Reading a nanobody interface on a RelE/ParE family toxin

A glycine sits in one helix of this target, a type II toxin-antitoxin system toxin of the RelE/ParE family from Pseudonocardiales. With only a hydrogen for a side chain, it leaves its backbone open to a partner, and it has greasy leucines and a methionine on one side and an acidic glutamate next door. The binder is a nanobody, which meets the target through three loops, CDR1, CDR2 and CDR3. Structures and binding effects alike are computed here, not measured, and experiments could tell a different story.

Target sequence: MTYKIEVDPEARDQIRGLPPALLNALGEVMSMLELTPWHGAPFVAANPDGSVRQIVFGHGGTTVVVYMILEHQLRVDVLKVMWVG
Starting nanobody: QVQLQESGGGLVQAGGSLRLSCAASGNINPHNTMGWYRQAPGKEREFVASISYVGTTNYADSVKGRFTISRDNAKNTVYLQMNSLKPEDTAVYYCAVSIVFASLESGDVDYWGQGTQVTVSS

This is the structural model for those sequences.
């Protein structure tokens, strides 16, 4: 069972702007989102079962992907890919 | 510098089968989505099928049950097995790749192949 990945236009622009090393790291994250998207942390800590999740990636943990799980559709919508300063 | 090399097109009678291949080479992130579009004369290029690195597939309604997409990640190669071909499947078939990890059906394609002609005679 795998999830279909959709990527919002803002996130597409952000992904295209990543340097090669971060793009490779994001590729590993995207593979995980297709298989086990619930392993990401909740975006809102007070809502630990929420469908909006986040994963920190990249060397030094500087980059975050924020996504939403649409479980009934077996779909993950990637909302943002951003630097965490 | 990504290069896409299609092969396997040709002429076939209705009801026949063809298998298309597309090998990607160059500096490309291996965690990509690969797939196929096609364009018949006088028509817009349309989505056919896609497959993610982990094997998630998507098909246009017009080809479901007849076409099967697969990939060999070690060779960075995508295949399209086309069975039960119909004259309306006649088109140039284009290999397509997305590096933004989205389903190719959205039309957001980063790299295109040169195309391979598939002709299905009555």
């Amino acid at each position: 069972m795998t999830y279909k990945i959709e990527v919002d236009p803002e996130a597409r622009d952000q992904i295209r702007g990543l340097p090669p090393a971060l793009l490779n790291a994001l590729g590993e994250v995207m593979s995980m989102l297709e298989l086990t998207p619930w392993h990401g942390a909740p975006f809102v800590a007070a809502n630990p079962d929420g469908s909006v999740r986040q994963i920190v990636f990249g060397h030094g943990g500087t980059t975050v992907v924020v996504y939403m799980i649409l479980e009934h559709q077996l779909r993950v919508d990637v909302l943002k890919v951003m630097w965490v300063g | 510098q990504v290069q896409l090399q299609e092969s396997g097109g040709g002429l076939v009678q209705a009801g026949g089968s063809l298998r298309l291949s597309c090998a990607a080479s160059g500096n490309i992130n291996p965690h990509n989505t690969m797939g196929w579009y096609r364009q018949a004369p006088g028509k817009e290029r349309e989505f056919v099928a896609s497959i993610s690195y982990v094997g998630t597939t998507n098909y246009a309604d017009s080809v479901k049950g007849r076409f099967t997409i697969s990939r060999d990640n070690a060779k960075n190669t995508v295949y399209l097995q086309m069975n039960s071909l119909k004259p309306e499947d006649t088109a140039v078939y284009y290999c397509a790749v997305s590096i933004v990890f989205a389903s190719l059906e959205s039309g957001d394609v980063d790299y295109w192949g040169q195309g391979t002609q598939v002709t299905v005679s009555s």

Residues are numbered sequentially along each chain, not by an antibody scheme. The glycine is Gly27 of the target. In the starting design, binder Phe101 (CDR3) lies against it and against target Ile15, Leu23, Leu26 and Met30. Nearby, binder Ser103 pairs backbone to backbone with target Ile5, Glu105 forms a salt bridge with target Lys4, and Asp108 and Asp110 face target Arg12 and Arg16. From CDR2, Ser52 hydrogen-bonds to target Glu34. All mutations below are in the nanobody, and each candidate is compared with the incumbent, the best design so far.

The first candidate carries Asn58Ser, in CDR2. It is predicted to stabilize the complex, and it becomes the incumbent. The contacts at the site do not say why: both Asn58 and Ser58 make only slight contact with target Lys4. The visible gains are in CDR1, where Asn29 now packs on target Asn24 and His31 hydrogen-bonds to target Ser31.

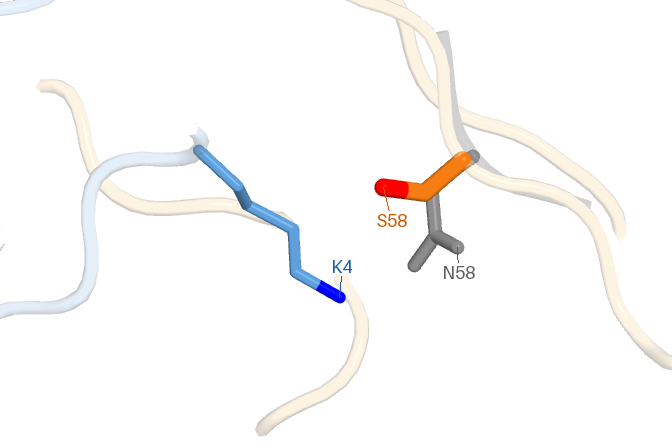
Asn58Ser in close-up, with the old side chain in gray, the new one in orange and target Lys4 in blue. Here and below, any dashes link polar atoms that lie close in one sampled model; the text goes by what most predictions agree on, which may be fewer bonds.

Next comes Ser106Arg, in CDR3. Predicted affinity is essentially unchanged, and the incumbent stays. Ser106 hydrogen-bonds to target Arg12; Arg106 instead forms a salt bridge with target Glu6 but sits near Arg12, a like charge. Attraction and repulsion may roughly cancel, though the whole pose also shifts, which blurs the comparison.

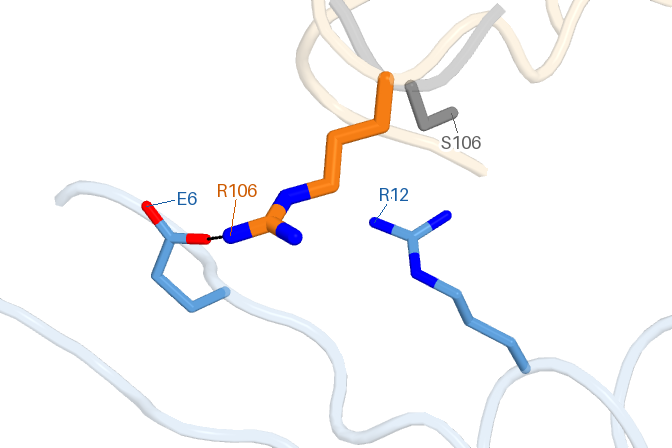
Ser106Arg, with the old binder laid onto the new pose and target Glu6 and Arg12 drawn.

Another candidate combines His31Arg/Tyr53Arg, in CDR1 and CDR2. The pair is predicted to be severely damaging, and the incumbent stays. In the incumbent, His31 hydrogen-bonds to the backbone of target Gly27 and to target Ser31, and packs on Gly27 and Glu28, while Tyr53 only grazes Ser31. The model places neither arginine reliably, so no contact can explain the loss, and the pair does not show which mutation is responsible.

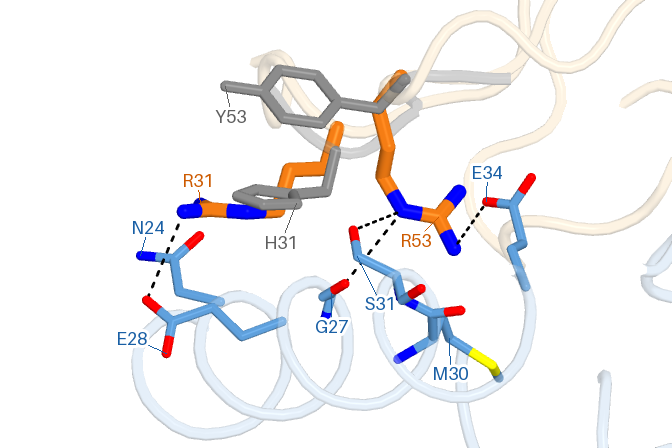
His31Arg/Tyr53Arg in close-up, with target Asn24, Gly27, Glu28, Met30, Ser31 and Glu34 drawn.

Thr33Pro/Tyr53Arg changes the same two loops. This candidate far outperforms the incumbent in silico and replaces it. The contacts offer no explanation: residue 33 touches nothing steadily before or after, Arg53 only grazes target Ser31 as Tyr53 did, and a few contacts elsewhere disappear, including Phe101 on target Leu23. Proline does stiffen a loop, but its share of the gain is not isolated.

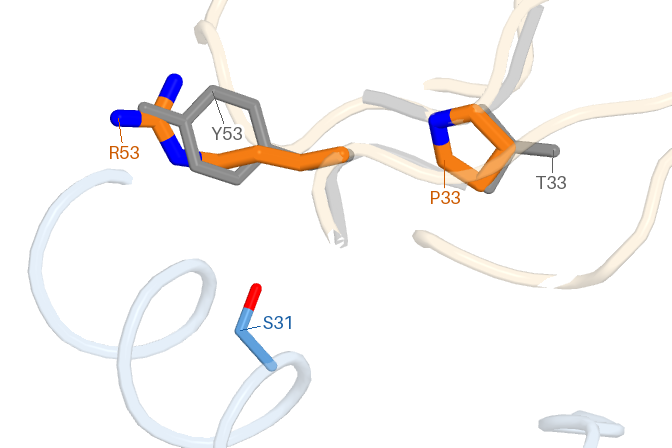
Thr33Pro/Tyr53Arg in close-up, with target Ser31 drawn.

The next candidate carries His31Gln/Ile99Arg, in CDR1 and CDR3. It is expected to reduce affinity greatly, so the incumbent stays. Gln31 still packs on target Gly27 and gains a hydrogen bond to Glu28, but it gives up those His31 made to the Gly27 backbone and Ser31. Arg99 hydrogen-bonds to the backbone of target Arg16. One possible cost is placing a positive charge in a region that already holds target Arg12 and Arg16, but the two mutations cannot be separated.

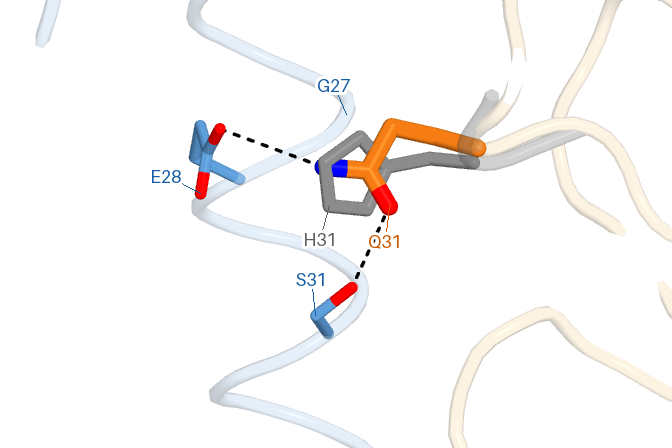
His31Gln in close-up, with target Gly27, Glu28 and Ser31 drawn.

Asn29Gln lengthens a CDR1 side chain by one carbon. Predicted affinity increases, and this candidate becomes the incumbent. Asn29 hydrogen-bonds to the backbone of target Leu23; Gln29 loses that bond but packs on Leu23 and Asn24, perhaps because of its extra reach. The neighbors rearrange too. Arg53 now hydrogen-bonds to the Gly27 backbone, packs on Gly27 and forms a salt bridge with target Glu28, while His31 gives up its contacts with those two residues.

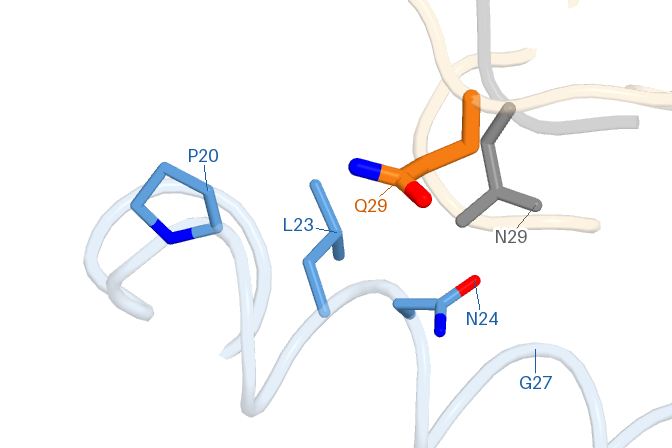
Asn29Gln in close-up, with target Pro20, Leu23, Asn24 and Gly27 drawn.

Gln29Asn/Arg53Tyr restores two earlier residues together. The candidate underperforms the incumbent in silico and is not carried forward. Asn29 barely meets target Leu23, Asn24 and Gly27, and Tyr53 keeps only a light touch on Ser31, losing Arg53's hydrogen bonds and its salt bridge with Glu28. His31 moves back onto Gly27 and Glu28, which evidently does not make up the difference.

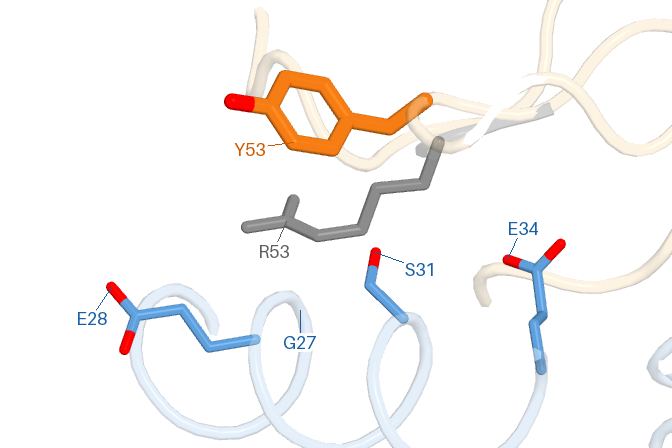
Arg53Tyr in close-up, with target Gly27, Glu28, Ser31 and Glu34 drawn.

Ser52Gly removes a small polar side chain from CDR2. It is predicted to destabilize the complex strongly, and the incumbent stays. Ser52 hydrogen-bonds to target Glu34, and glycine has no side chain to do so. Val54 also loses its packing and backbone hydrogen bond to Glu34, and Ser58 loses a hydrogen bond to target Lys4. Added flexibility from glycine could contribute to this wider loosening.

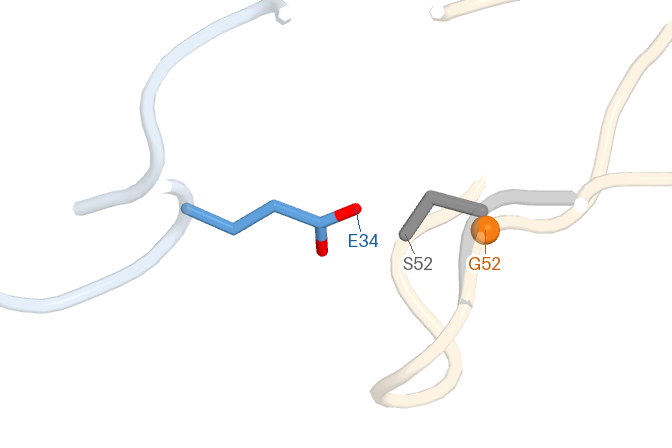
Ser52Gly in close-up, with target Glu34 drawn.

Arg53Tyr is now tested alone. It is predicted to be damaging, and the incumbent stays. Again Tyr53 only brushes target Ser31, without the hydrogen bond to the Gly27 backbone or the salt bridge with Glu28. Tyrosine is aromatic and uncharged, so it cannot replace that ionic contact. His31 again packs on Gly27 and Glu28 without rescuing the prediction.

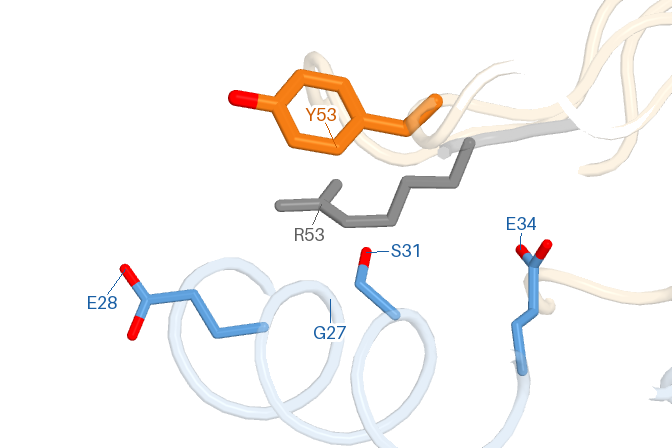
Arg53Tyr in close-up, with target Gly27, Glu28, Ser31 and Glu34 drawn.

Arg53Met/Phe101Ile affects CDR2 and CDR3 at once. The candidate falls far below the incumbent in predicted affinity and is dropped. Arg53 holds the polar contacts just described, while Phe101 packs on target Leu23, Leu26, Gly27 and Met30. Neither replacement is placed with confidence. Both lose something plausible, charge at 53 and an aromatic ring at 101, but the pair does not divide the blame.

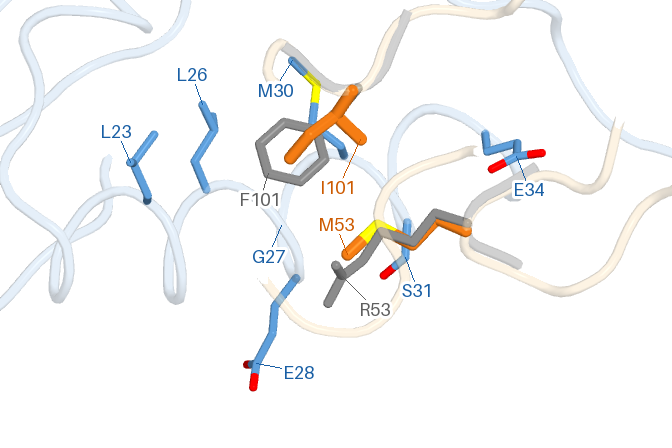
Arg53Met/Phe101Ile in close-up, with target Leu23, Leu26, Gly27, Glu28, Met30, Ser31 and Glu34 drawn.

Phe101Leu/Glu105Gln makes two changes in CDR3. It is predicted to be highly damaging, and the incumbent stays. Leu101 keeps target Leu26 and Met30 but loses Leu23 and Gly27, as might be expected of a smaller side chain. Gln105 still packs on target Lys4, but without a negative charge it cannot form Glu105's salt bridge. Either loss could matter, and the pair cannot say which weighs more.

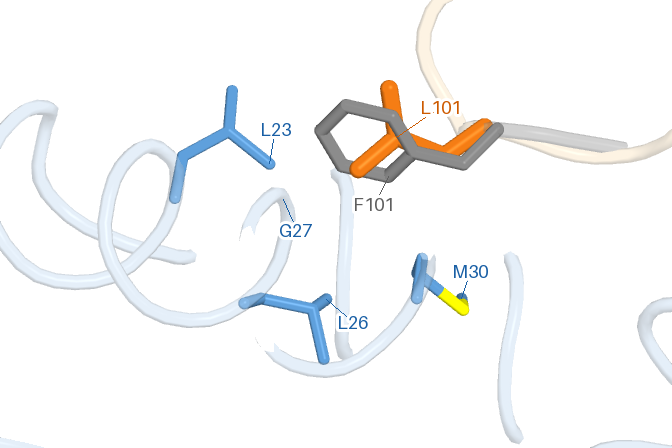
Phe101Leu in close-up, with target Leu23, Leu26, Gly27 and Met30 drawn.

Gln29Lys returns to CDR1. Predicted affinity decreases, and the incumbent stays. Lys29 hydrogen-bonds to target Asn24 and packs on it, but it no longer packs on Leu23. A charged side chain is probably less at ease than a neutral one beside that greasy leucine.

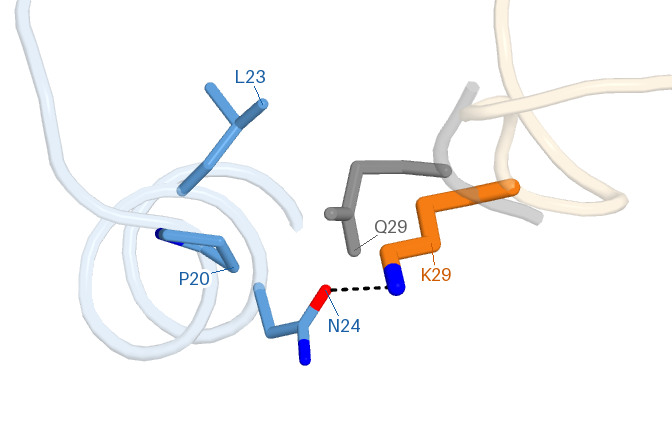
Gln29Lys in close-up, with target Pro20, Leu23 and Asn24 drawn.

Arg53Asn puts a shorter, neutral side chain in CDR2. It is predicted to be tolerated, with affinity about level, so the incumbent stays. Asn53 keeps the hydrogen bonds to the Gly27 backbone and to target Ser31, while the salt bridge with Glu28 goes. A backbone hydrogen bond to Glu34 passes from Val54 to residue 53. Polarity at this position may therefore matter more than charge.

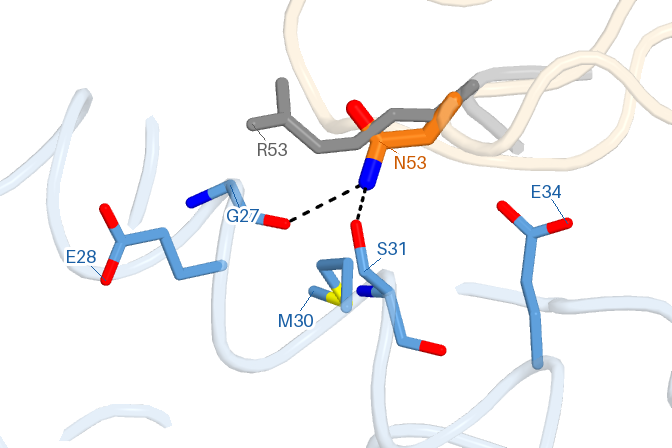
Arg53Asn in close-up, with target Gly27, Glu28, Met30, Ser31 and Glu34 drawn.

Ser103Glu/Ser106Met enlarges two small CDR3 residues. This candidate is expected to reduce affinity severely, and the incumbent stays. Ser103 packs on target Lys4 and bonds to the backbone of Ile5 through both its backbone and its side chain; Ser106 barely meets Glu6. Neither new residue is modelled reliably. Bulk at 103 may disturb this close pairing, but the mutations were not tested apart.

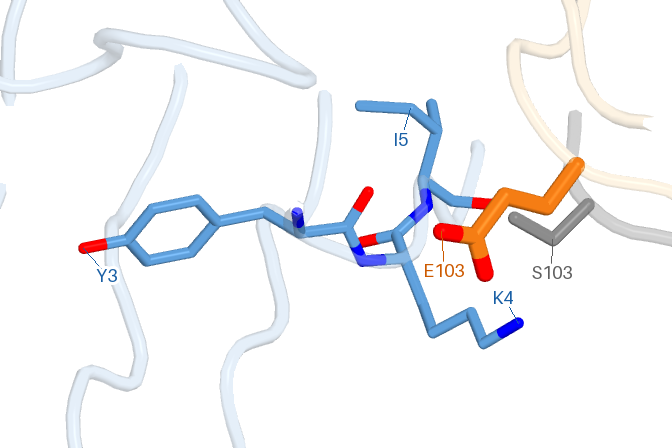
Ser103Glu, with the variant laid onto the earlier design's pose and target Tyr3, Lys4 and Ile5 drawn.

Thr56Ala trims a CDR2 side chain. It is predicted to be neutral, and the incumbent stays. Thr56 hydrogen-bonds to target Thr2; Ala56 cannot, but packs on it instead. That hydrogen bond seems to contribute little overall.

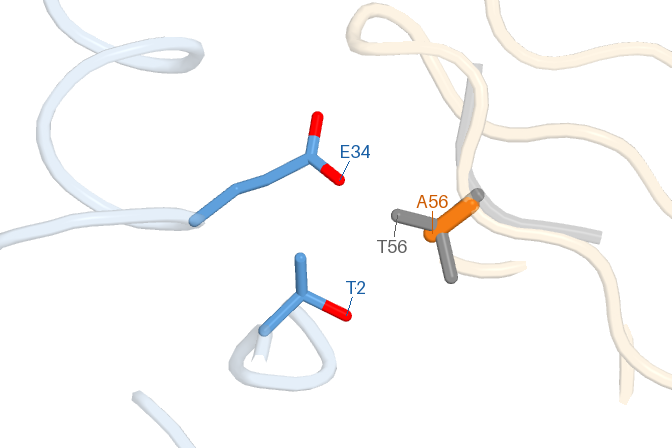
Thr56Ala in close-up, with target Thr2 and Glu34 drawn.

Phe101Ile appears alone this time. It is predicted to destabilize the complex greatly, and the incumbent stays. Ile101 has no reliable placement where Phe101 packs on target Leu23, Leu26, Gly27 and Met30. Isoleucine is greasy too, so what is missing is probably the size and flat aromatic ring of phenylalanine. This mutation alone is enough for a large predicted loss, whatever Arg53Met added earlier.

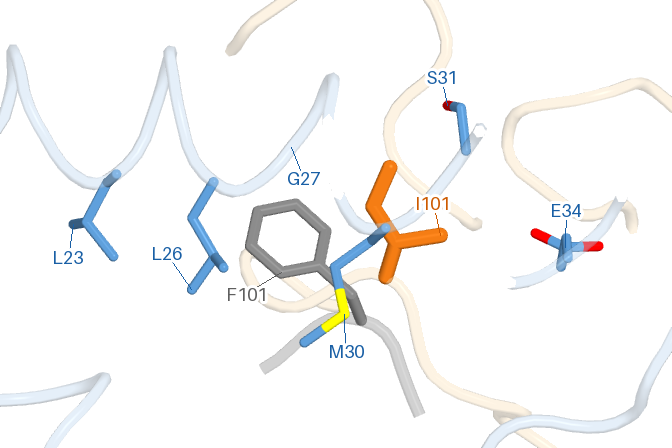
Phe101Ile in close-up, with target Leu23, Leu26, Gly27, Met30, Ser31 and Glu34 drawn.

Ser52Lys places a long, positive side chain in CDR2. It is predicted to be disadvantageous, and the incumbent stays. Lys52 does form a salt bridge with target Glu34, where Ser52 has a hydrogen bond. But Arg53 loses its contacts with Gly27 and Glu28, and His31 packs there instead. The larger side chain may crowd out a better arrangement next door.

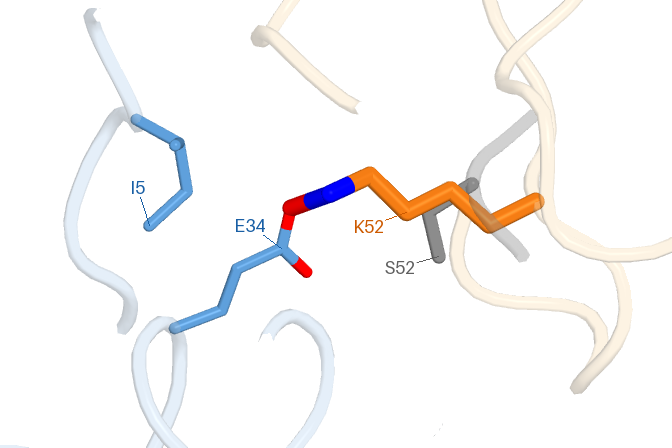
Ser52Lys, with the old binder laid onto the new pose and target Ile5 and Glu34 drawn.

The overall best is therefore the candidate that carries Asn58Ser/Thr33Pro/Tyr53Arg/Asn29Gln, predicted to bind far better than the starting design.

Final nanobody: QVQLQESGGGLVQAGGSLRLSCAASGNIQPHNPMGWYRQAPGKEREFVASISRVGTTSYADSVKGRFTISRDNAKNTVYLQMNSLKPEDTAVYYCAVSIVFASLESGDVDYWGQGTQVTVSS

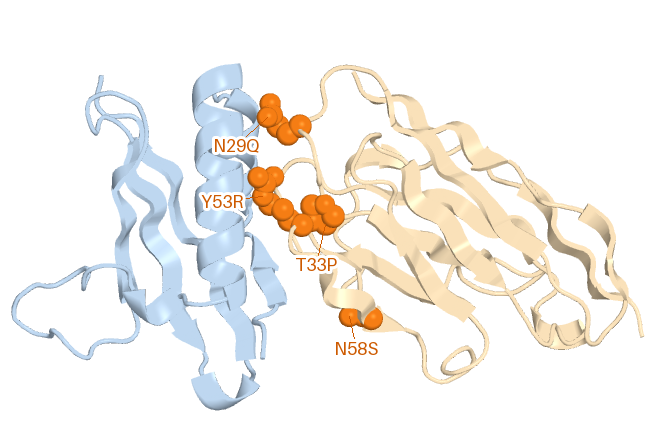
The whole final complex, with the target in pale blue, the binder in pale orange and the side chains that differ from the start as orange spheres.

What does this target want from a binder? The predictions favor a large aromatic side chain at 101, set among target Leu23, Leu26, Gly27 and Met30. Isoleucine alone is strongly disfavored there, and leucine fared badly alongside a second mutation. At 52 they favor a small polar residue facing Glu34: glycine loses the contact, and lysine keeps it at the expense of its neighbors. At 53 they favor a polar side chain that reaches the Gly27 backbone and Ser31. Arginine and asparagine score alike, and tyrosine is worse. At 29 they favor a long, neutral, polar side chain against Leu23 and Asn24; glutamine does better than asparagine or lysine.

Other lessons are less certain. Ser58 is favored over asparagine for reasons the contacts do not show, and Pro33 came only in company. Small Ser103 beside Ile5 and acidic Glu105 beside Lys4 look worth keeping, but each was changed only together with another residue. Asp108 and Asp110 suit target Arg12 and Arg16 by charge, though neither was tested. Position 56 looks permissive. The main things to avoid are shrinking the aromatic at 101 and gaining one attractive contact at the cost of its neighbors.